# Substitutions in an antibody Fv against the toxin RelE

The target was the addiction module toxin RelE, from the Terrabacteria group.

Target sequence: MPEFQLVPSKRFEDDFRELPKKIQSQVLKALDRIKTDPYHGQKLRGVKIGQYRYRVGDYRIRYDIERLAIYLHVVRHRSEVYRK

Starting Fv, numbered sequentially along each chain: VH: QVQLVQSGAEVKKPGASVKVSCKASGYDFTSSDMNWVRQAPGQGLEWMGEINASNGKTYYDEKFQGRVTMTRDTSISTAYMELSRLRSDDTAVYYCARSTFLDGYSLDYWGQGTTVTVSS VL: DIQMTQSPSFLSASVGDRVTITCRASQSVDIFLAWYQQKPEKAPKRLIYKISSLDSGVPSRFSGSGSGTEFTLTISSLQPEDFATYYCQQSQSFSQTFGQGTKLEIK

Computed backbone of the complex, before any changes:
């Protein structure tokens, strides 16, 4: 079976590096799950970019799926509004 | 394909400095960290520090703090490690090695190594 | 610093044997554990990252397992090209550390 490929944005990387190390570990584990089944994430309506959301404790990963690529956009605390 | 090519062997006297270069190709240099690892003859691997290729931020192992300087030049995709006040026990092979956050900062590609010999 | 202790330091084995190498961390390293193979006068090569993820091109006879502070590298059926020195490494802390190495020799 073809495998999905994670494609992080630079913003996702910057977000990740600012996380506490324990949260980084939890996000990496979540990314393994997303790579295995990216459609398990919650699909959001009325959103053009980051249509999928995956919960990691108090944090949320936003991503899109195009063919076999998973575009990772941001990882932010649930209390934060998306910043450009 | 990812490739890391290091500068050639160096022979130095105690008290001198050495600067080793590591030229990267085959990937986006600014999407990774460059690490420096050394290995003395017959010994194990010793992590020295890292530099974020994008913003130039460094973290040095305590053992080398004050003697090591890591830099990079993004225009030529090259990282540098300079070790000052050399001693005979700095004789080792020095490696550059790439890491990315997706792999948990493990070292996925390594340079060929640069032998630095410090002798009186 | 997080200390990484490998056991054994030396291992003598025959082609076809199943071997295990153990790595113990002085404190939890969570998922931030990798394994490397090094042959004489060569740079190390990553085998496994994030405890159990096999690197591209690494034969399936290699596997990694463990959690927290105790980890193992297993070679299910030793081949002639597997005689090398093996290192574990933690990247949990900013100051990363390697185990002291395990030299795997032909019996």
């Amino acid at each position: 079976m073809p495998e999905f490929q994670l494609v992080p944005s630079k913003r996702f990387e910057d977000d990740f590096r600012e996380l506490p190390k324990k949260i980084q570990s939890q996000v990496l584990k979540a990314l393994d799950r997303i790579k295995t089944d990216p459609y398990h994430g919650q699909k959001l309506r009325g959103v053009k970019i980051g249509q999928y959301r995956y919960r990691v404790g108090d944090y949320r990963i936003r991503y899109d799926i195009e063919r076999l690529a998973i575009y990772l956009h941001v990882v932010r605390h649930r209390s934060e509004v998306y910043r450009k | 394909q990812v490739q890391l090519v290091q500068s050639g062997a160096e022979v130095k006297k105690p008290g001198a400095s050495v600067k080793v270069s590591c030229k990267a190709s085959g990937y986006d240099f600014t999407s990774s960290d460059m690490n420096w690892v050394r290995q003395a003859p017959g010994q194990g691997l010793e992590w020295m520090g890292e530099i974020n290729a994008s913003n130039g931020k460094t973290y040095y192992d305590e053992k080398f703090q004050g003697r090591v300087t890591m830099t990079r030049d993004t225009s030529i995709s090259t990282a540098y490690m300079e070790l000052s006040r050399l001693r005979s026990d700095d004789t080792a092979v020095y490696y550059c090695a790439r890491s990315t956050f997706l792999d948990g900062y493990s070292l996925d590609y390594w340079g060929q190594g640069t032998t630095v010999t410090v002798s009186s | 610093d997080i200390q990484m202790t490998q056991s054994p330091s030396f291992l003598s084995a025959s082609v076809g044997d199943r071997v295990t190498i153990t790595c113990r961390a002085s404190q939890s390293v969570d998922i931030f554990l990798a394994w490397y193979q090094q042959k004489p006068e060569k740079a190390p090569k990553r085998l496994i990252y994030k405890i159990s993820s096999l690197d591209s091109g690494v034969p399936s006879r290699f596997s990694g397992s463990g959690s927290g502070t105790e980890f193992t590298l297993t070679i299910s059926s030793l081949q002639p090209e597997d005689f090398a020195t093996y290192y574990c490494q933690q990247s949990q802390s900013f100051s990363q550390t390697f185990g002291q190495g395990t030299k795997l020799e032909i019996k």

All structures and binding outcomes here were predicted computationally, not measured in an assay.

## VH Phe101 to Asp

For VH Phe101 to Asp, predicted binding to RelE was far lower. In the starting design, which served as the first template, this CDR-H3 ring lay against RelE's Pro8, Phe12, Glu13 and Phe16. The mutant could not be placed reliably on the target. A carboxylate probably suited this largely nonpolar patch poorly, being costly to bury and close to the like charge of Glu13. The template kept Phe.

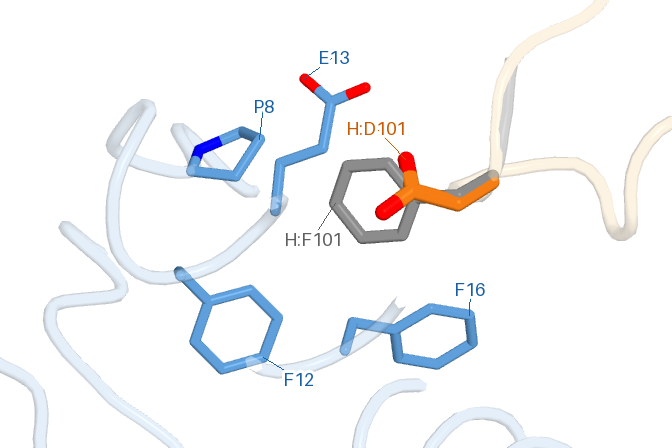
VH Phe101 (gray) to Asp (orange), with the mutant laid onto the template's pose and RelE's Pro8, Phe12, Glu13 and Phe16 in blue. Only one of the repeated predictions is pictured each time, with dashes for its possible hydrogen bonds; some don't hold up in repeat predictions, and the text doesn't count them.

## VL Lys50 to Asn

VL Lys50 to Asn seemed to diminish predicted affinity sharply. The lysine, in CDR-L2, had formed a salt bridge with RelE's Asp32, and without it no dependable binding mode emerged. Asparagine is shorter and neutral, so losing that charge pair was the likely cause. The substitution was dropped.

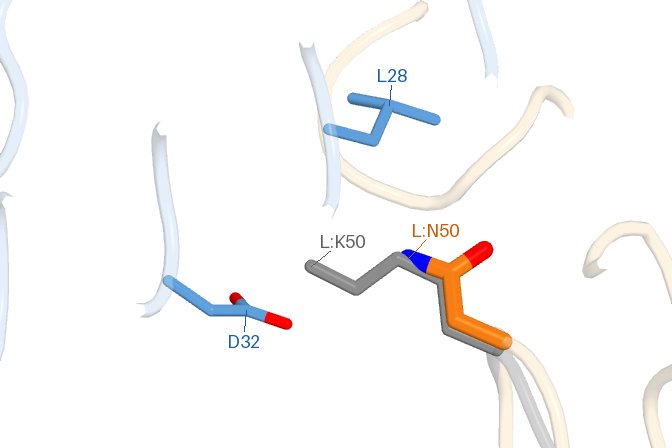
VL Lys50 to Asn, beside RelE's Leu28 and Asp32.

## VH Phe101 to Ile

The VH Phe101 to Ile mutant was predicted to bind more tightly than the template. Isoleucine kept the contacts with RelE's Phe12, Glu13 and Phe16, gave up Pro8 and reached Arg17. Nearby, VH Tyr105 gained a hydrogen bond to RelE's Gln24.

Unlike aspartate, isoleucine preserved the position's nonpolar character, and its compact, branched shape may have fitted the helix better than a broad ring. This mutant became the template.

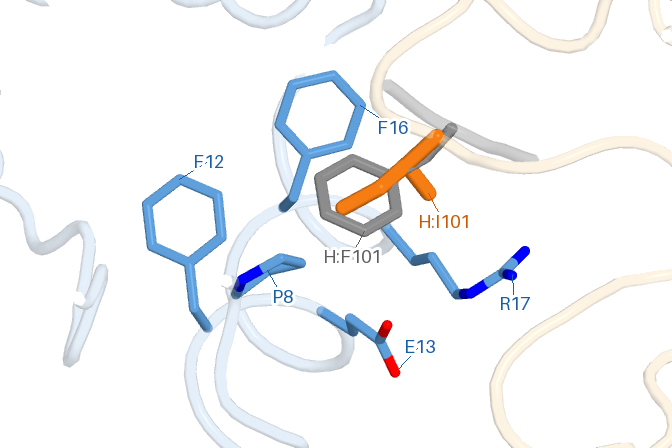
VH Phe101 to Ile, with RelE's Pro8, Phe12, Glu13, Phe16 and Arg17.

## VH Tyr105 to Gln

VH Tyr105 to Gln made no real difference to modelled binding. The CDR-H3 tyrosine had rested against RelE's Phe16, Lys21 and Gln24, hydrogen bonding to the last, whereas glutamine only grazed Lys21. VL Ile31 also lost contact with RelE's Lys29, and VL Gln92 lost its backbone hydrogen bond to Lys21. The contacts did not explain why these losses cost so little. Tyr stayed in the template.

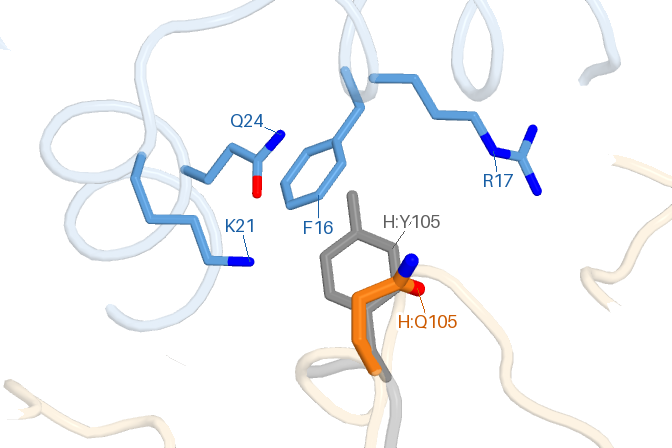
VH Tyr105 to Gln, near RelE's Phe16, Arg17, Lys21 and Gln24.

## VL Phe32 to Pro

With VL Phe32 to Pro, computed binding was much lower. This CDR-L1 ring had covered a stretch of RelE helix comprising Lys21, Gln24, Ser25 and Leu28, and the mutant had no well-defined position on the target. Proline offers much less surface, restricts the backbone and lacks an amide hydrogen. Lost packing, a distorted loop or both could have been responsible. Phe was retained.

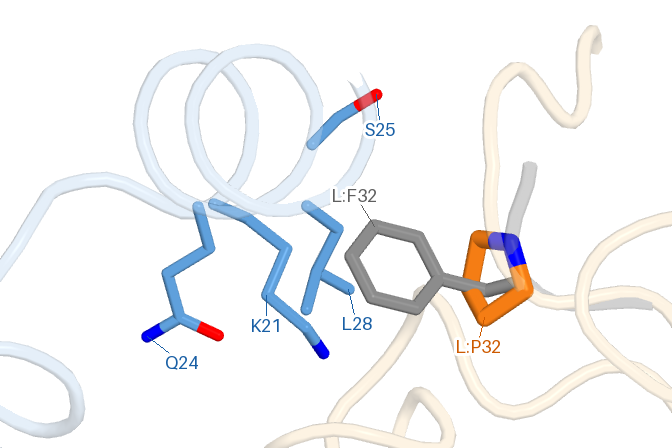
VL Phe32 to Pro, overlaid on the template's pose, with RelE's Lys21, Gln24, Ser25 and Leu28.

## VL Ser95 to Pro

VL Ser95 to Pro appeared to enhance predicted affinity. Neither residue made consistent contact with RelE from this CDR-L3 position, so direct interactions did not account for the gain. Proline is common here in kappa light chains, and it may have steadied the loop whose backbone, at VL Ser91 and Gln92, met RelE's Lys21. Pro95 joined VH Ile101 in the template.

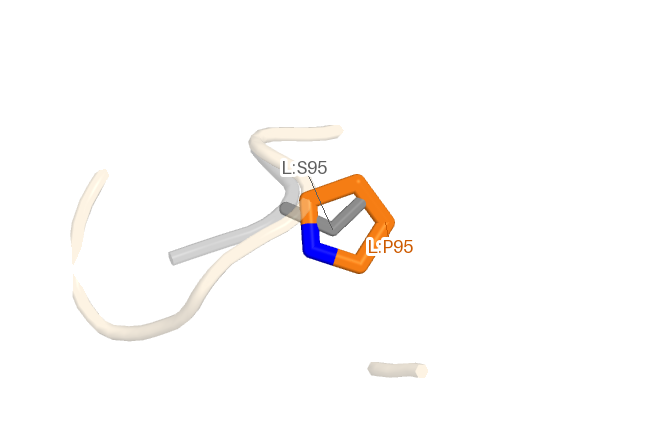
VL Ser95 to Pro, with no RelE residue close enough to be drawn.

## VL Leu33 to Met

The VL Leu33 to Met mutant was expected to bind about as tightly as the template. Although next to VL Phe32 in CDR-L1, the position had no lasting contact with RelE before or after. It usually points into the antibody's core, where one medium-sized hydrophobic side chain can often replace another. The template kept Leu.

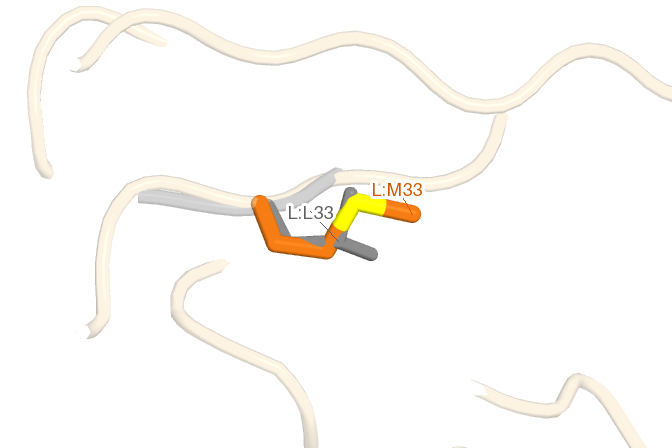
VL Leu33 to Met, with no target residue near enough to show.

## VL Ile31 to Phe

VL Ile31 to Phe made predicted binding far weaker. The CDR-L1 isoleucine had sat against RelE's Ser25 and Leu28, while the mutant gave no trustworthy complex. Both side chains are hydrophobic, which suggested a problem of shape: a large, rigid ring may not have fitted between the loop and the target helix. The substitution was not carried forward.

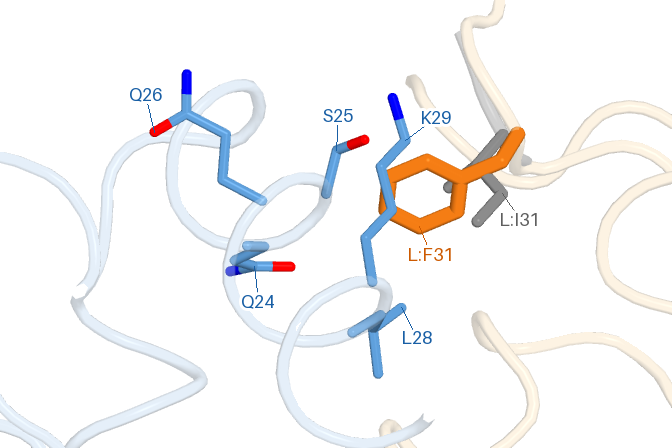
VL Ile31 to Phe, laid onto the template's pose, with RelE's Gln24, Ser25, Gln26, Leu28 and Lys29.

## VH Thr30 to Trp

For VH Thr30 to Trp, modelled binding held steady. The CDR-H1 threonine had hydrogen bonded to RelE's Lys10, whereas tryptophan leaned against Lys10 and Glu13. Lys10 also lost a salt bridge with VH Asp28 and gained a hydrogen bond with VH Ser54. The new interactions may have roughly offset the old, and the template kept Thr.

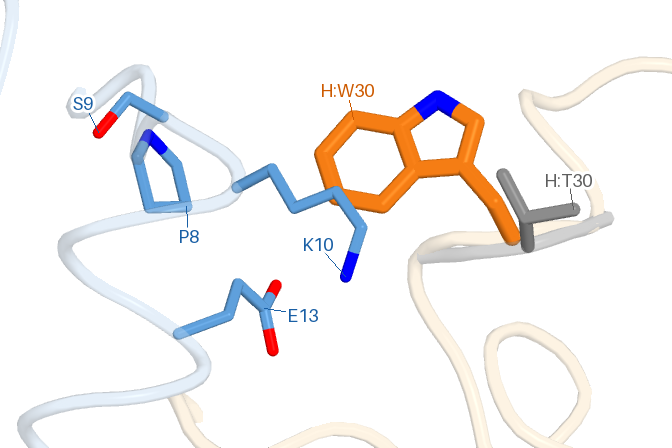
VH Thr30 to Trp, alongside RelE's Pro8, Ser9, Lys10 and Glu13.

## VL Ile31 to Leu

VL Ile31 to Leu seemed to reduce computed affinity. The side chain's contacts shifted along the RelE helix, from Ser25 and Leu28 to Leu28 and Lys29. Leucine matches isoleucine in size but branches one carbon farther from the backbone. Together with the larger loss for phenylalanine, this suggested that the site favored isoleucine's particular shape. Ile remained in place.

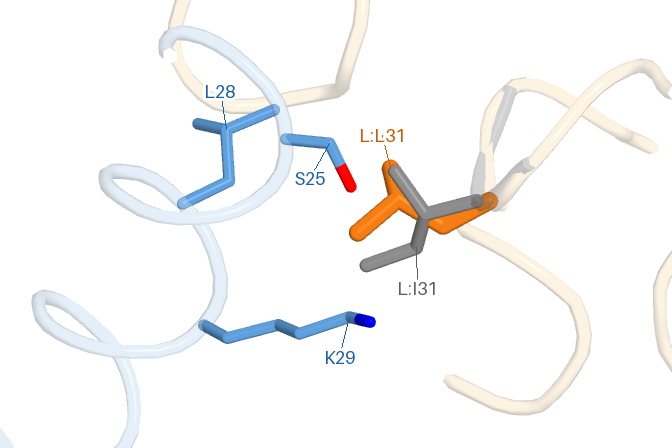
VL Ile31 to Leu, with RelE's Ser25, Leu28 and Lys29.

## VL Phe94 to Lys

The VL Phe94 to Lys mutant was predicted to hold RelE more tightly than the template did. Neither side chain engaged the target consistently from this CDR-L3 position, and elsewhere VH Tyr105 lost its packing against RelE's Lys21. The contacts therefore left the gain unexplained, though lysine would suit a solvent-facing spot better than an aromatic ring. Lys94 was carried forward with VH Ile101 and VL Pro95.

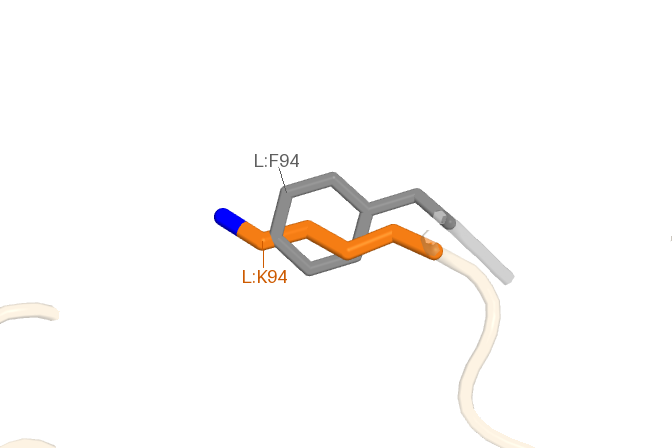
VL Phe94 to Lys, with no RelE residue within drawing range.

## VL Asp30 to Thr

VL Asp30 to Thr made modelled binding much weaker. In the template, this CDR-L1 aspartate formed a salt bridge with RelE's Lys22 and a hydrogen bond to Ser25. Threonine maintained no contact with the target, and the hydrogen bond between VH Tyr105 and RelE's Gln24 also disappeared. A neutral hydroxyl was probably a poor replacement for a negative charge beside this lysine-rich helix. Asp was kept.

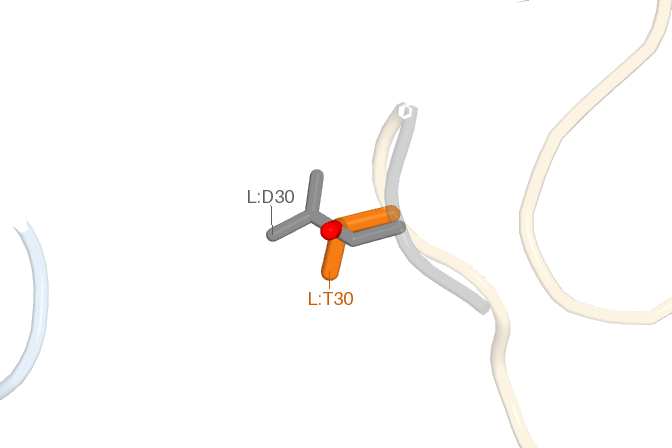
VL Asp30 to Thr, with the template laid onto the mutant's pose and no RelE residue close enough to draw.

## VL Ser91 to Ile

With VL Ser91 to Ile, predicted binding was essentially unchanged. This CDR-L3 position hydrogen bonded to RelE's Lys21 through its backbone both before and after, which may explain why the side chain mattered little. Neighboring VL Gln92 lost its own backbone bond to Lys21 at no evident cost. The template retained Ser.

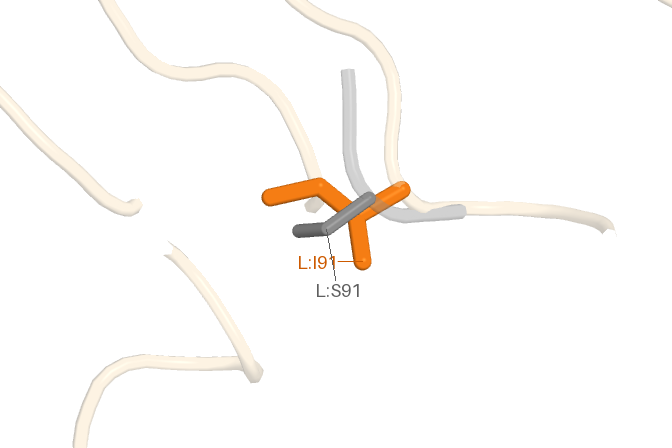
VL Ser91 to Ile, with no target residue close enough to appear.

## VH Ser31 to Asn

VH Ser31 to Asn seemed to leave computed affinity intact. The CDR-H1 serine had only brushed RelE's Lys10 and Glu13, while the longer asparagine made a hydrogen bond to Lys10. Such bonds to a flexible surface lysine compete with water, perhaps explaining why this one added so little. The substitution was not adopted.

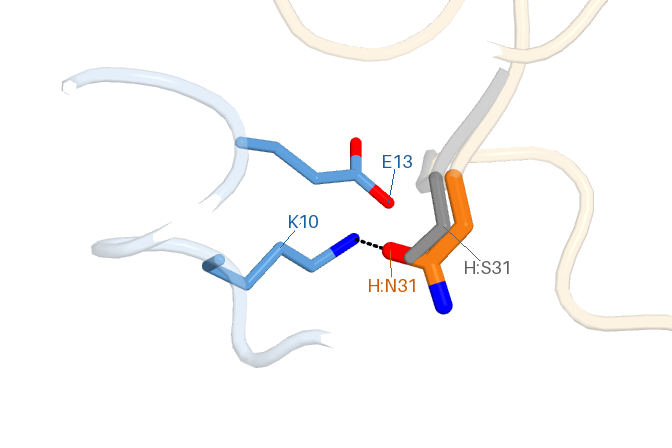
VH Ser31 to Asn, beside RelE's Lys10 and Glu13.

## VH Tyr105 to Phe

The VH Tyr105 to Phe mutant was expected to bind about as well as the template. Removing the hydroxyl eliminated the hydrogen bond to RelE's Gln24, while the ring still lay against Phe16. As with glutamine at this position, the result suggested that the bond was dispensable. The template was left as it was.

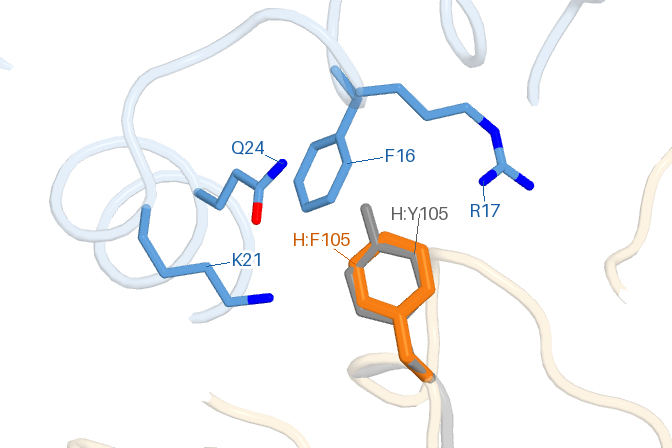
VH Tyr105 to Phe, with RelE's Phe16, Arg17, Lys21 and Gln24.

## VH Ile101 to Val

VH Ile101 to Val made little difference to predicted binding. One carbon smaller, valine still met RelE's Glu13, Phe16 and Arg17 but no longer reached Phe12, and VH Tyr105 lost its hydrogen bond to RelE's Gln24. Meanwhile, VL Ile31 and Gln92 gained packing against RelE's Lys29 and Lys21, respectively. Either compact, branched hydrophobic residue apparently served here, and Ile was kept.

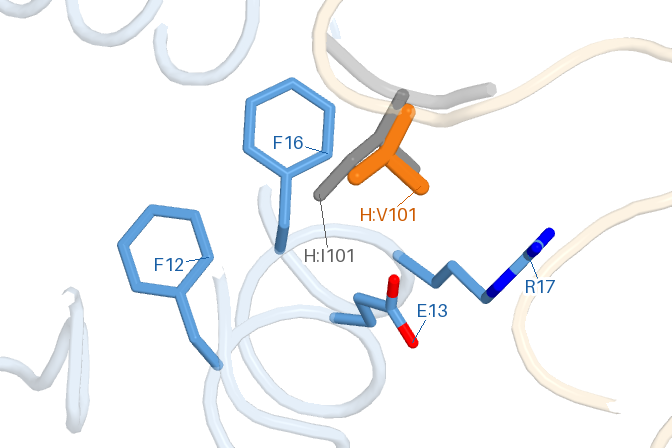
VH Ile101 to Val, with RelE's Phe12, Glu13, Phe16 and Arg17.

## The resulting Fv

The best design combined VH Phe101 to Ile, VL Ser95 to Pro and VL Phe94 to Lys. Its predicted binding was far better than that of the starting Fv, and its interface was modelled with confidence.

Final sequence: VH: QVQLVQSGAEVKKPGASVKVSCKASGYDFTSSDMNWVRQAPGQGLEWMGEINASNGKTYYDEKFQGRVTMTRDTSISTAYMELSRLRSDDTAVYYCARSTILDGYSLDYWGQGTTVTVSS VL: DIQMTQSPSFLSASVGDRVTITCRASQSVDIFLAWYQQKPEKAPKRLIYKISSLDSGVPSRFSGSGSGTEFTLTISSLQPEDFATYYCQQSQSKPQTFGQGTKLEIK

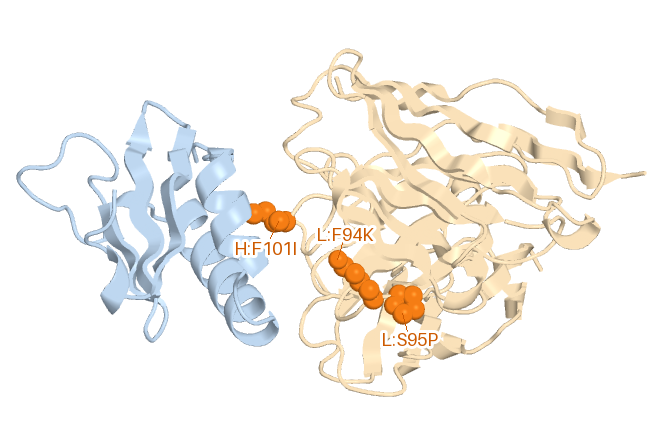
The whole final complex, with RelE in pale blue, the Fv in pale orange and the substituted VH Ile101, VL Lys94 and VL Pro95 side chains as orange spheres.

## What RelE wants from a binder

The predictions favored a close fit between VL and the helical face of RelE running from Lys21 to Asp32. Its nonpolar center was a branched isoleucine at VL 31 and an aromatic ring at VL 32, both against RelE's Ser25 and Leu28. Complementary charges flanked them, with VL Asp30 facing RelE's Lys22 and VL Lys50 facing RelE's Asp32.

On VH, the preference was for a compact hydrophobic residue, Ile or Val, at position 101, against the RelE helix bearing Phe16. In CDR-L3, Lys94 and Pro95 were favored despite having no steady contact with the target. VH 30, 31 and 105 and VL 33 and 91 tolerated the substitutions tried. VH Asp28, Asp33 and Leu102 met RelE's Lys10, Arg17 and Pro8, respectively, but were never varied.

The predictions argued against an acidic residue at VH 101, removing the charge at VL 30 or 50, proline at VL 32, and either Phe or the seemingly conservative Leu at VL 31.